# A nanobody against a Gmad2 immunoglobulin-like domain

The binder covers a patch of β-strands and adjoining loops, a mix of charged, polar and hydrophobic side chains, on a Gmad2 immunoglobulin-like domain-containing protein from Bacillaceae.

Target: MIRDNQVIAGYARAFEANVLYQVVDDNEVVVTNETFTTAEYGAPSYSRFRDSIRFDRQPTTNRGELLGYTRSAMDGSIQDLVQTRVFFG

Starting nanobody: QVQLQESGGGLVQPGGSLRLSCAASGSVFRAADAGWYRQAPGKQREPVAISNSGGRPYYAEPVKGRFTISRDNAQNKVYLQMNSLKPEDTAVYYCWLFSLRSATDSWGQGTQVTVSS

Predicted structure:
Amino acid sequence: MIRDNQVIAGYARAFEANVLYQVVDDNEVVVTNETFTTAEYGAPSYSRFRDSIRFDRQPTTNRGELLGYTRSAMDGSIQDLVQTRVFFG
Amino acid sequence: QVQLQESGGGLVQPGGSLRLSCAASGSVFRAADAGWYRQAPGKQREPVAISNSGGRPYYAEPVKGRFTISRDNAQNKVYLQMNSLKPEDTAVYYCWLFSLRSATDSWGQGTQVTVSS
Repeated sequence: MIRDNQVIAGYARAFEANVLYQVVDDNEVVVTNETFTTAEYGAPSYSRFRDSIRFDRQPTTNRGELLGYTRSAMDGSIQDLVQTRVFFG
Repeated sequence: QVQLQESGGGLVQPGGSLRLSCAASGSVFRAADAGWYRQAPGKQREPVAISNSGGRPYYAEPVKGRFTISRDNAQNKVYLQMNSLKPEDTAVYYCWLFSLRSATDSWGQGTQVTVSS
């Protein structure tokens, strides 16, 4: 269950400290706009992060995806994409 | 499967302007990066301008200040306003979309832009 201001924590595989995420629902509504978070410590294979999720829009379905990724400094393309199923509560 | 259709290409004199439009069919535009690549004869396809989902737009160095990308998520369209066109902008321009949820990209068929005296 994810609510507005829900704290999330996890691991990212990027070596950079600049991990991004969005939350989208099953109707492709962007519930949380692309948000910058910083890894708590810089383990080479995994970096832990913690952030509060803010709802920029209300979800229109009871399920969606938390999308975590980095963007290339060269052209802004999405890299290291991880998709996690979420439920809105 | 997303289908992309470009329009707005054509022949224009140096210094002129064109506006390219790309219409996306299917369900996936809001959680997507969308934009434009181009390919000139004998060259590899290269990015021109990309409207990131929720992020700042990317512009290739040769077009900064002359080209402006915009998108209309409600109508599933992305636009490229091309001003101060130069002969070196001559290329086939391809609409491109990357869906974040499916982690796949889609390409249009391309529209020719020719800048010539």

All structures and binding effects here are computed, and only experiments could confirm them. Numbering runs sequentially along each chain and follows no antibody scheme. Mutations are always in the binder, and each design is built on and compared with the best design so far, initially the starting nanobody, which has no reliable pose on the target.

## CDR2 and the neighboring loops

Q: What do Ser53Thr in CDR2 and Phe98Tyr in CDR3 do?

A: The predicted effect is positive, and both carry forward. A pose emerges in which Thr53 hydrogen-bonds to target Gln22 and rests against target Glu34, while Tyr98 lies on target Ile78. Either mutation, or both, could be responsible.

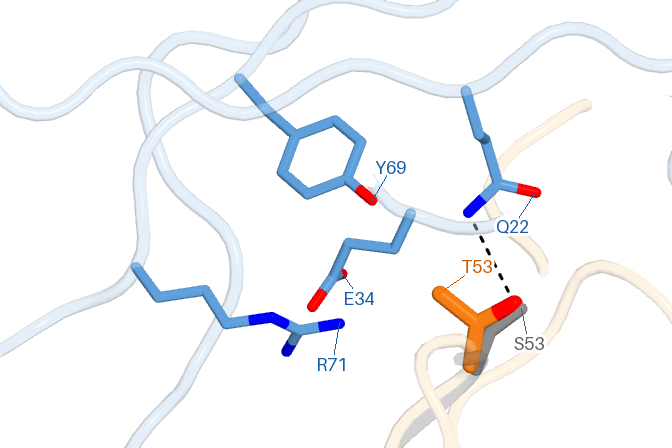
Ser53Thr near target Gln22, Glu34, Tyr69 and Arg71, with the old side chain gray, the new one orange and target residues blue. These views use one predicted model apiece and draw its polar contacts as dashes; the description keeps to bonds found in a majority of the models.

Q: How does Asn52Tyr with Thr53Leu, both in CDR2, fare?

A: The pair has a strongly negative predicted effect. Asn52 lay against target Arg71 and Thr53 bonded to target Gln22, but now no dependable pose forms. Leucine cannot make that hydrogen bond, and tyrosine may be too bulky.

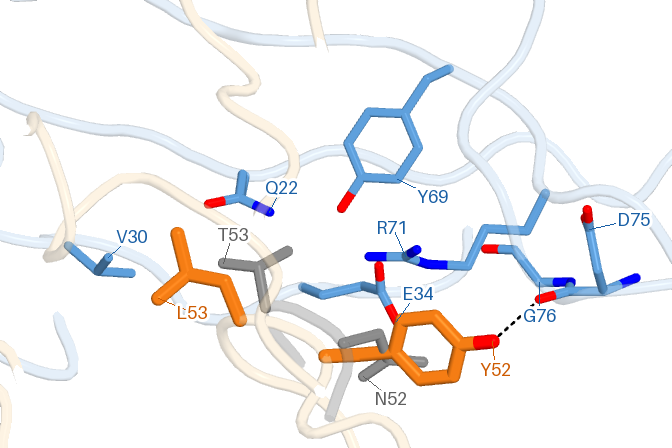
Asn52Tyr and Thr53Leu near target Gln22, Glu34 and Arg71.

Q: What follows from Asp33Glu in CDR1 plus Thr53Ser?

A: The predicted effect is negative, and the pose becomes uncertain. Asp33 formed a salt bridge with target Arg71. Glutamate keeps the charge but reaches further, while serine lacks the methyl group that may help seat Thr53 by target Gln22 and Glu34.

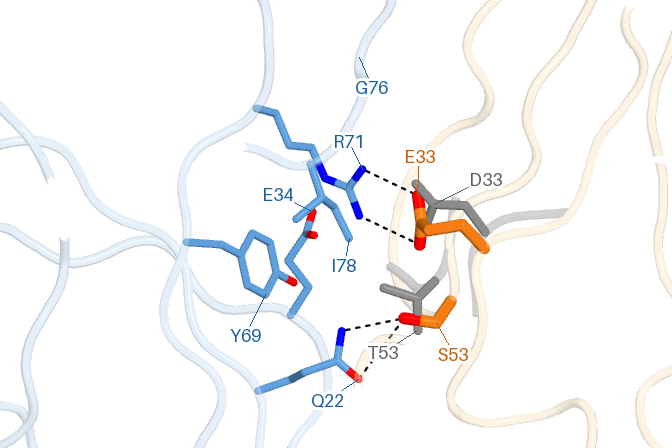
Asp33Glu and Thr53Ser near target Gln22, Glu34 and Arg71.

Q: What about Arg56His and Tyr58Ile in CDR2?

A: Their predicted effect is negative, with no settled pose. Arg56 made a salt bridge with target Glu34, and Tyr58 leaned on target Asp75. Histidine is shorter and mostly uncharged, and isoleucine has no flat ring, so either contact could suffer.

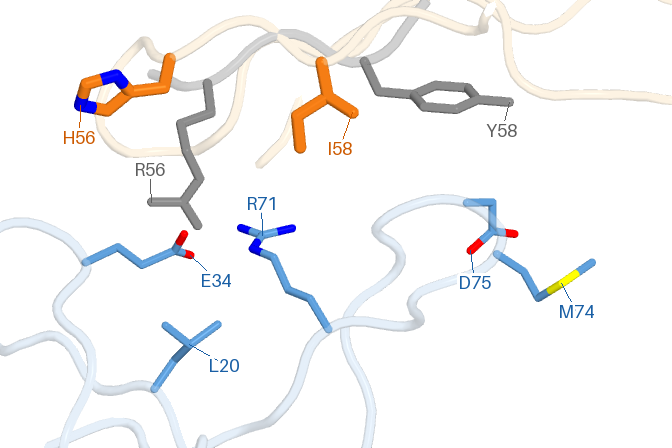
Arg56His and Tyr58Ile near target Glu34, Arg71 and Asp75.

## The loops facing the target's strands

Q: What does Asp33Phe do on its own?

A: The predicted effect is strongly negative, and the binder can no longer be placed reliably. A bulky, uncharged ring cannot replace aspartate's salt bridge with target Arg71, which suggests that this charge pair anchors the interface.

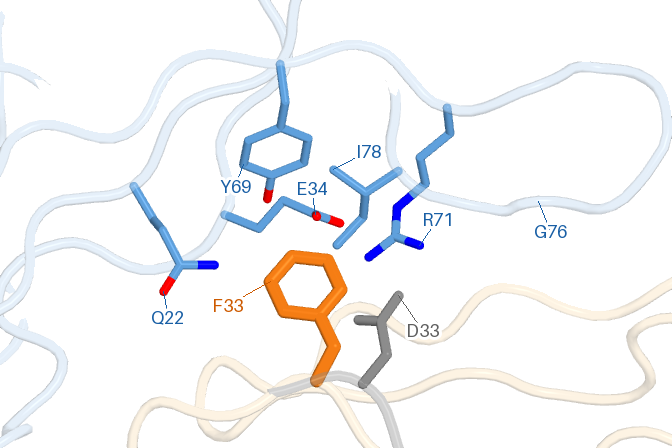
Asp33Phe near target Tyr69, Arg71 and Ile78.

Q: How do Tyr58Gln and the CDR3 mutation Leu100Gly turn out?

A: Together they have a large negative predicted effect and leave no clear pose. Leu100 nestled against target Leu67, Tyr69 and Ile78, with its backbone hydrogen-bonded to target Gln83. Glycine offers that hydrophobic patch no side chain, though losing the Tyr58 ring beside target Asp75 may also matter.

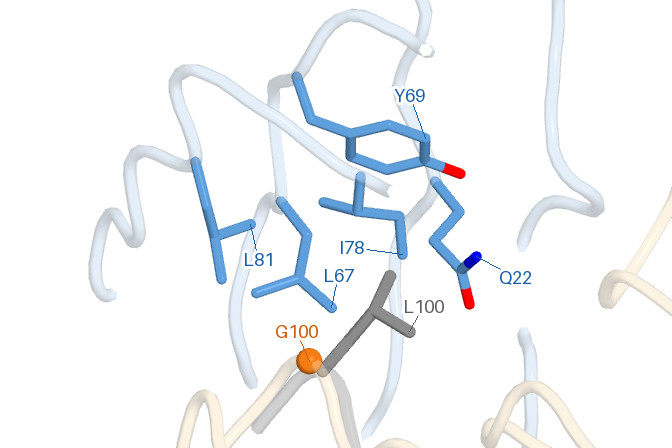
Leu100Gly laid onto the earlier design's pose, near target Leu67, Tyr69 and Ile78.

Q: What happens with Asn52Trp?

A: A strongly negative effect is predicted, and the pose dissolves. Tryptophan is far larger than the asparagine that sat against target Arg71. Taken with the tyrosine design, this suggests little room for a big ring.

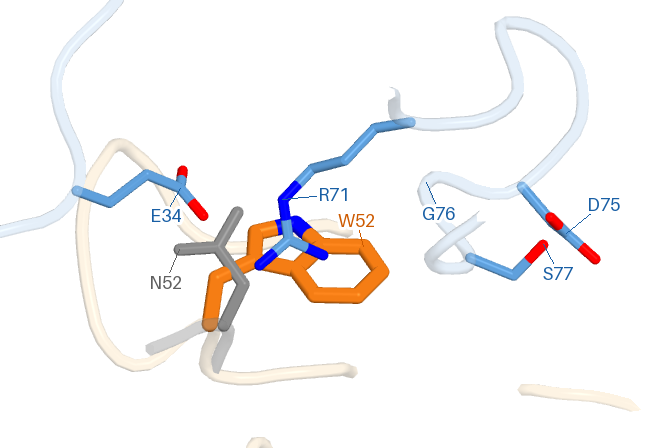
Asn52Trp laid onto the earlier design's pose, near target Glu34, Arg71 and Asp75.

Q: What comes of Ala31Met in CDR1 with Leu100Met?

A: The predicted effect is strongly negative, without a trustworthy pose. Ala31 only grazed target Gln22, Val24 and Val30, where methionine may not fit. At position 100, a flexible, unbranched chain may match the hydrophobic patch less well than leucine.

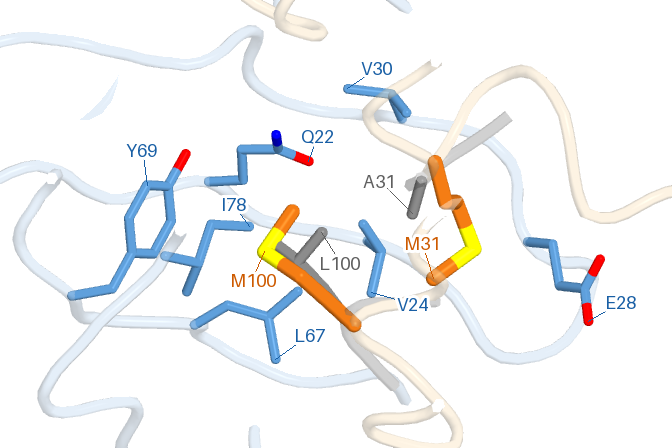
Ala31Met and Leu100Met near target Gln22, Val24, Leu67, Tyr69 and Ile78.

Q: And Val28Ser in CDR1 with Leu100Ile?

A: Here the predicted effect is negative, and no firm pose remains. Binder Val28 merely brushed target Glu28, whereas Leu100 was well engaged. Isoleucine branches closer to the backbone and may fit the patch poorly, but the two mutations are not tested apart.

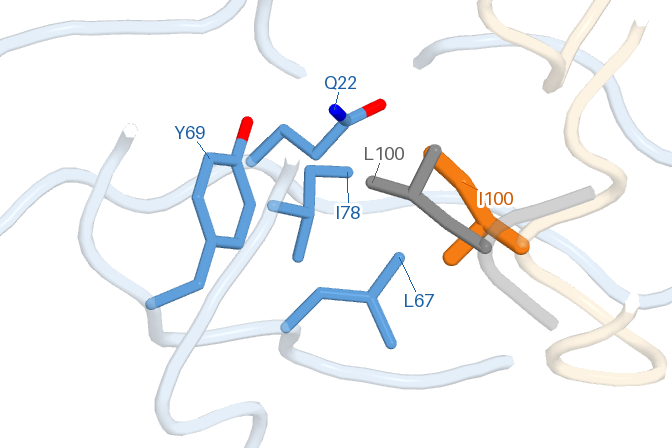
Leu100Ile near target Gln22, Leu67, Tyr69 and Ile78.

## The target's acidic loops and the strands beside them

Q: What is the result of Ile50Arg in CDR2?

A: The predicted effect is strongly positive, and Arg50 carries forward. Ile50 hardly reached target Asp75, but the longer arginine lies along target Gly76 and Ser77. Binder Ser27 and Ala31 now meet target Glu28, and Asn52 trades its contact with target Arg71 for a hydrogen bond to target Glu34. Thr53 loses its hold on target Gln22 and Glu34. The added contacts apparently outweigh these losses and the like charge of nearby target Arg71.

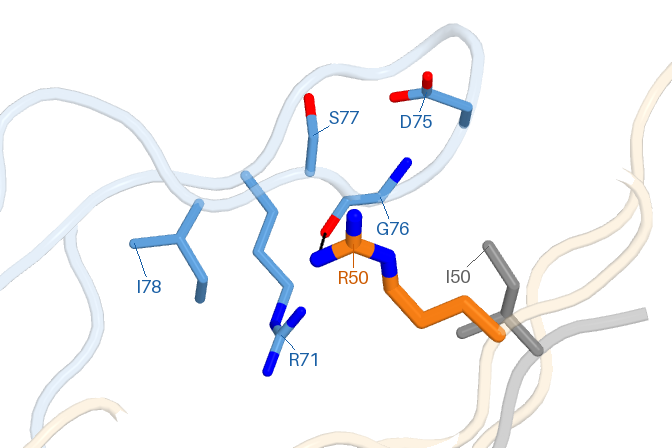
Ile50Arg near target Arg71, Asp75, Gly76 and Ser77.

Q: What does Ala31Gly change?

A: It has a negative predicted effect. Alanine sat against target Val24 and Glu28, whereas glycine makes a backbone hydrogen bond to target Gln22. Binder Ser27 leaves target Glu28, and Arg30 loses its bond to the backbone of target Asn27, moving near target Val30 and the like-charged target Arg57. The methyl group probably helps hold CDR1 in place.

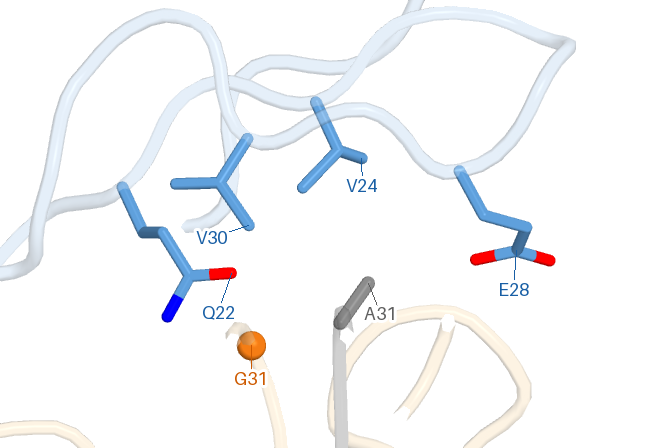
Ala31Gly near target Gln22, Val24, Glu28 and Val30.

Q: How does Tyr58Asn compare?

A: Its predicted effect is negative. Tyrosine by now covers target Arg71, Asp75 and Gly76, while asparagine only skims the last two. Binder Arg101 gains a salt bridge with target Glu65, but this seems not to make up for the ring.

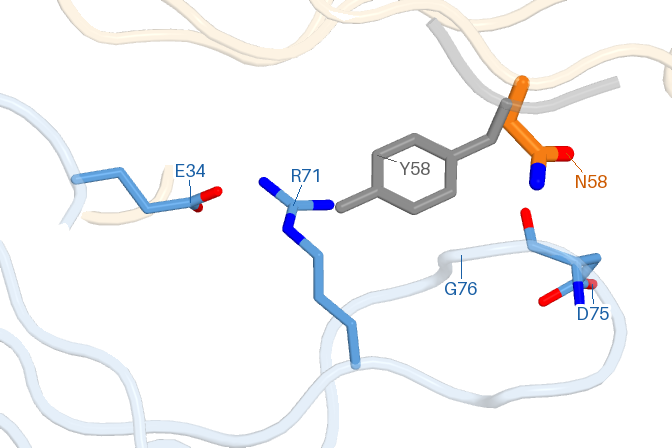
Tyr58Asn near target Arg71, Asp75 and Gly76.

Q: Where does Leu100Asn lead?

A: The predicted effect is strongly negative, and no convincing pose survives. Leucine rested on target Tyr69 and Ile78, its backbone bonded to target Gln83. Asparagine is similar in shape but polar, so this isolated mutation points to a need for hydrophobic contact.

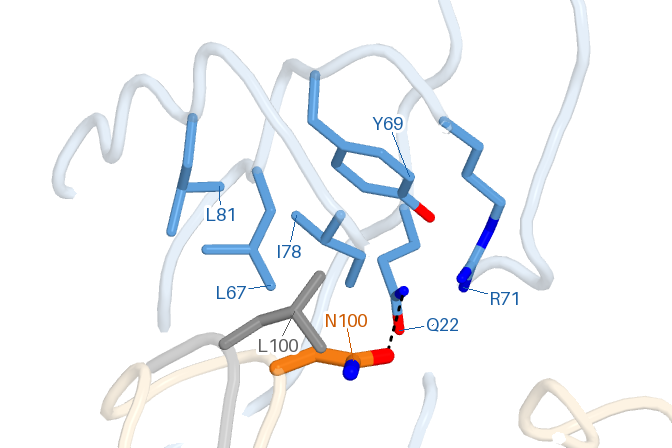
Leu100Asn near target Leu67, Tyr69 and Ile78.

## Across the three binding loops

Q: What do Ala32Ser in CDR1 and Ser99His in CDR3 bring?

A: A positive effect is predicted, and both are kept. Position 32 has no lasting target contact before or after. Ser99 had none either, but His99 reaches target Glu28, lying against it and forming a hydrogen bond. Thr53 regains its bond to target Gln22, and Arg101 pairs with target Glu65. Histidine is the more visible contributor, though Ser32 could act indirectly.

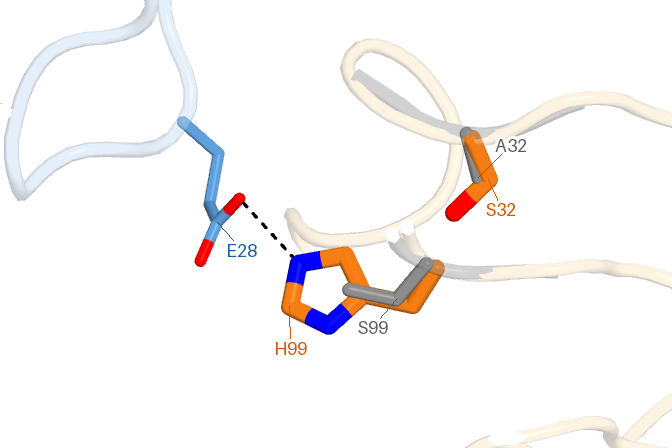
Ala32Ser and Ser99His, with target Glu28.

Q: What is the effect of Asp33Tyr?

A: It is predicted to be strongly negative, leaving the pose unresolved. Tyrosine adds a hydroxyl to the ring tried earlier, but it likewise lacks the charge for a salt bridge with target Arg71.

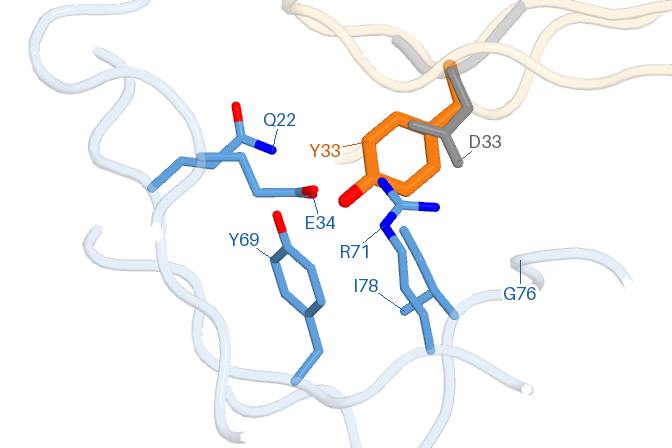
Asp33Tyr laid onto the earlier design's pose, near target Tyr69, Arg71 and Ile78.

Q: How do Asn52Thr and Tyr98Phe perform?

A: The predicted effect is about neutral, so the best design so far stands. Thr52 gives up asparagine's hydrogen bond to target Glu34 and touches target Arg71 instead. Phe98 keeps the contact with target Ile78 and adds target Leu81. Both may be tolerated, or their effects may cancel.

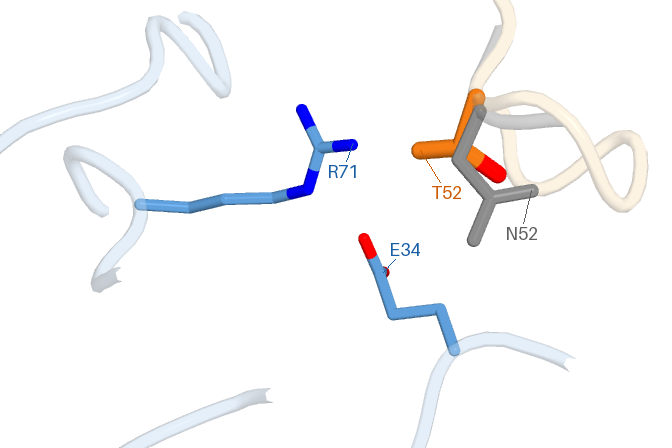
Asn52Thr near target Glu34 and Arg71.

Q: What about Arg30Tyr in CDR1 with Arg50His?

A: These have a large negative predicted effect. Arg30 hydrogen-bonded to the backbones of target Asn27 and Glu28, while tyrosine makes only glancing contact with target Glu28 and Val30. His50 keeps target Ser77 and bonds to the backbone of target Asp75, but loses target Gly76. New contacts, from binder Pro47 to target Asp75 and Leu100 to target Gln22, do not compensate. Losing positive charge beside two acidic loops may contribute.

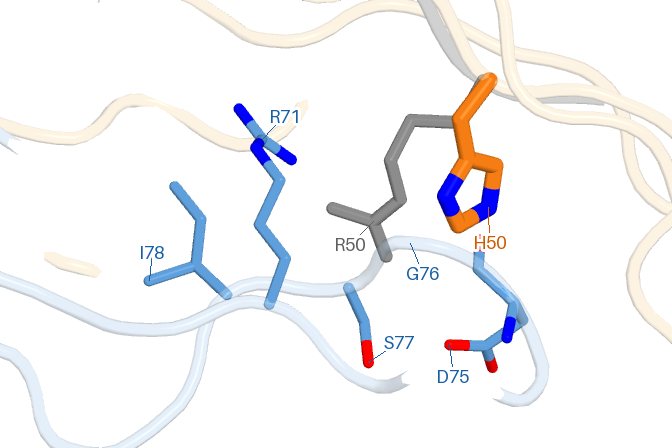
Arg50His near target Arg71, Asp75, Gly76 and Ser77.

## The whole interface

The best design overall carries Ala32Ser, Ile50Arg, Ser53Thr, Phe98Tyr and Ser99His. Its predicted improvement over the start is large, and its interface is modelled with moderate confidence.

Final nanobody: QVQLQESGGGLVQPGGSLRLSCAASGSVFRASDAGWYRQAPGKQREPVARSNTGGRPYYAEPVKGRFTISRDNAQNKVYLQMNSLKPEDTAVYYCWLYHLRSATDSWGQGTQVTVSS

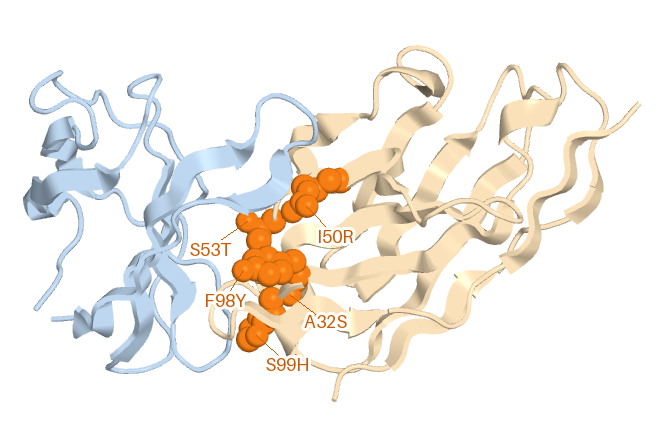
The final complex, with the target pale blue, the binder pale orange and side chains that differ from the start as orange spheres.

The predictions favor two anchors: aspartate at binder position 33, paired with target Arg71, and leucine at 100, on target Leu67, Tyr69 and Ile78. Around target Asp75 to Ser77, they favor a long arginine at 50 and a tyrosine ring at 58. Compact polar residues at 52 and 53 suit target Glu34 and Gln22, and an aromatic residue at 98 suits target Ile78.

At the acidic loop around target Glu28, the favored design has a small alanine at 31 and hydrogen-bond donors in Arg30 and His99. Its Arg101, never varied, forms salt bridges with target Asp26, Glu28 and Glu65.

The predictions argue against large rings at 33 or 52, glycine at 31, a small polar residue at 58, and replacing Leu100, above all with a polar side chain.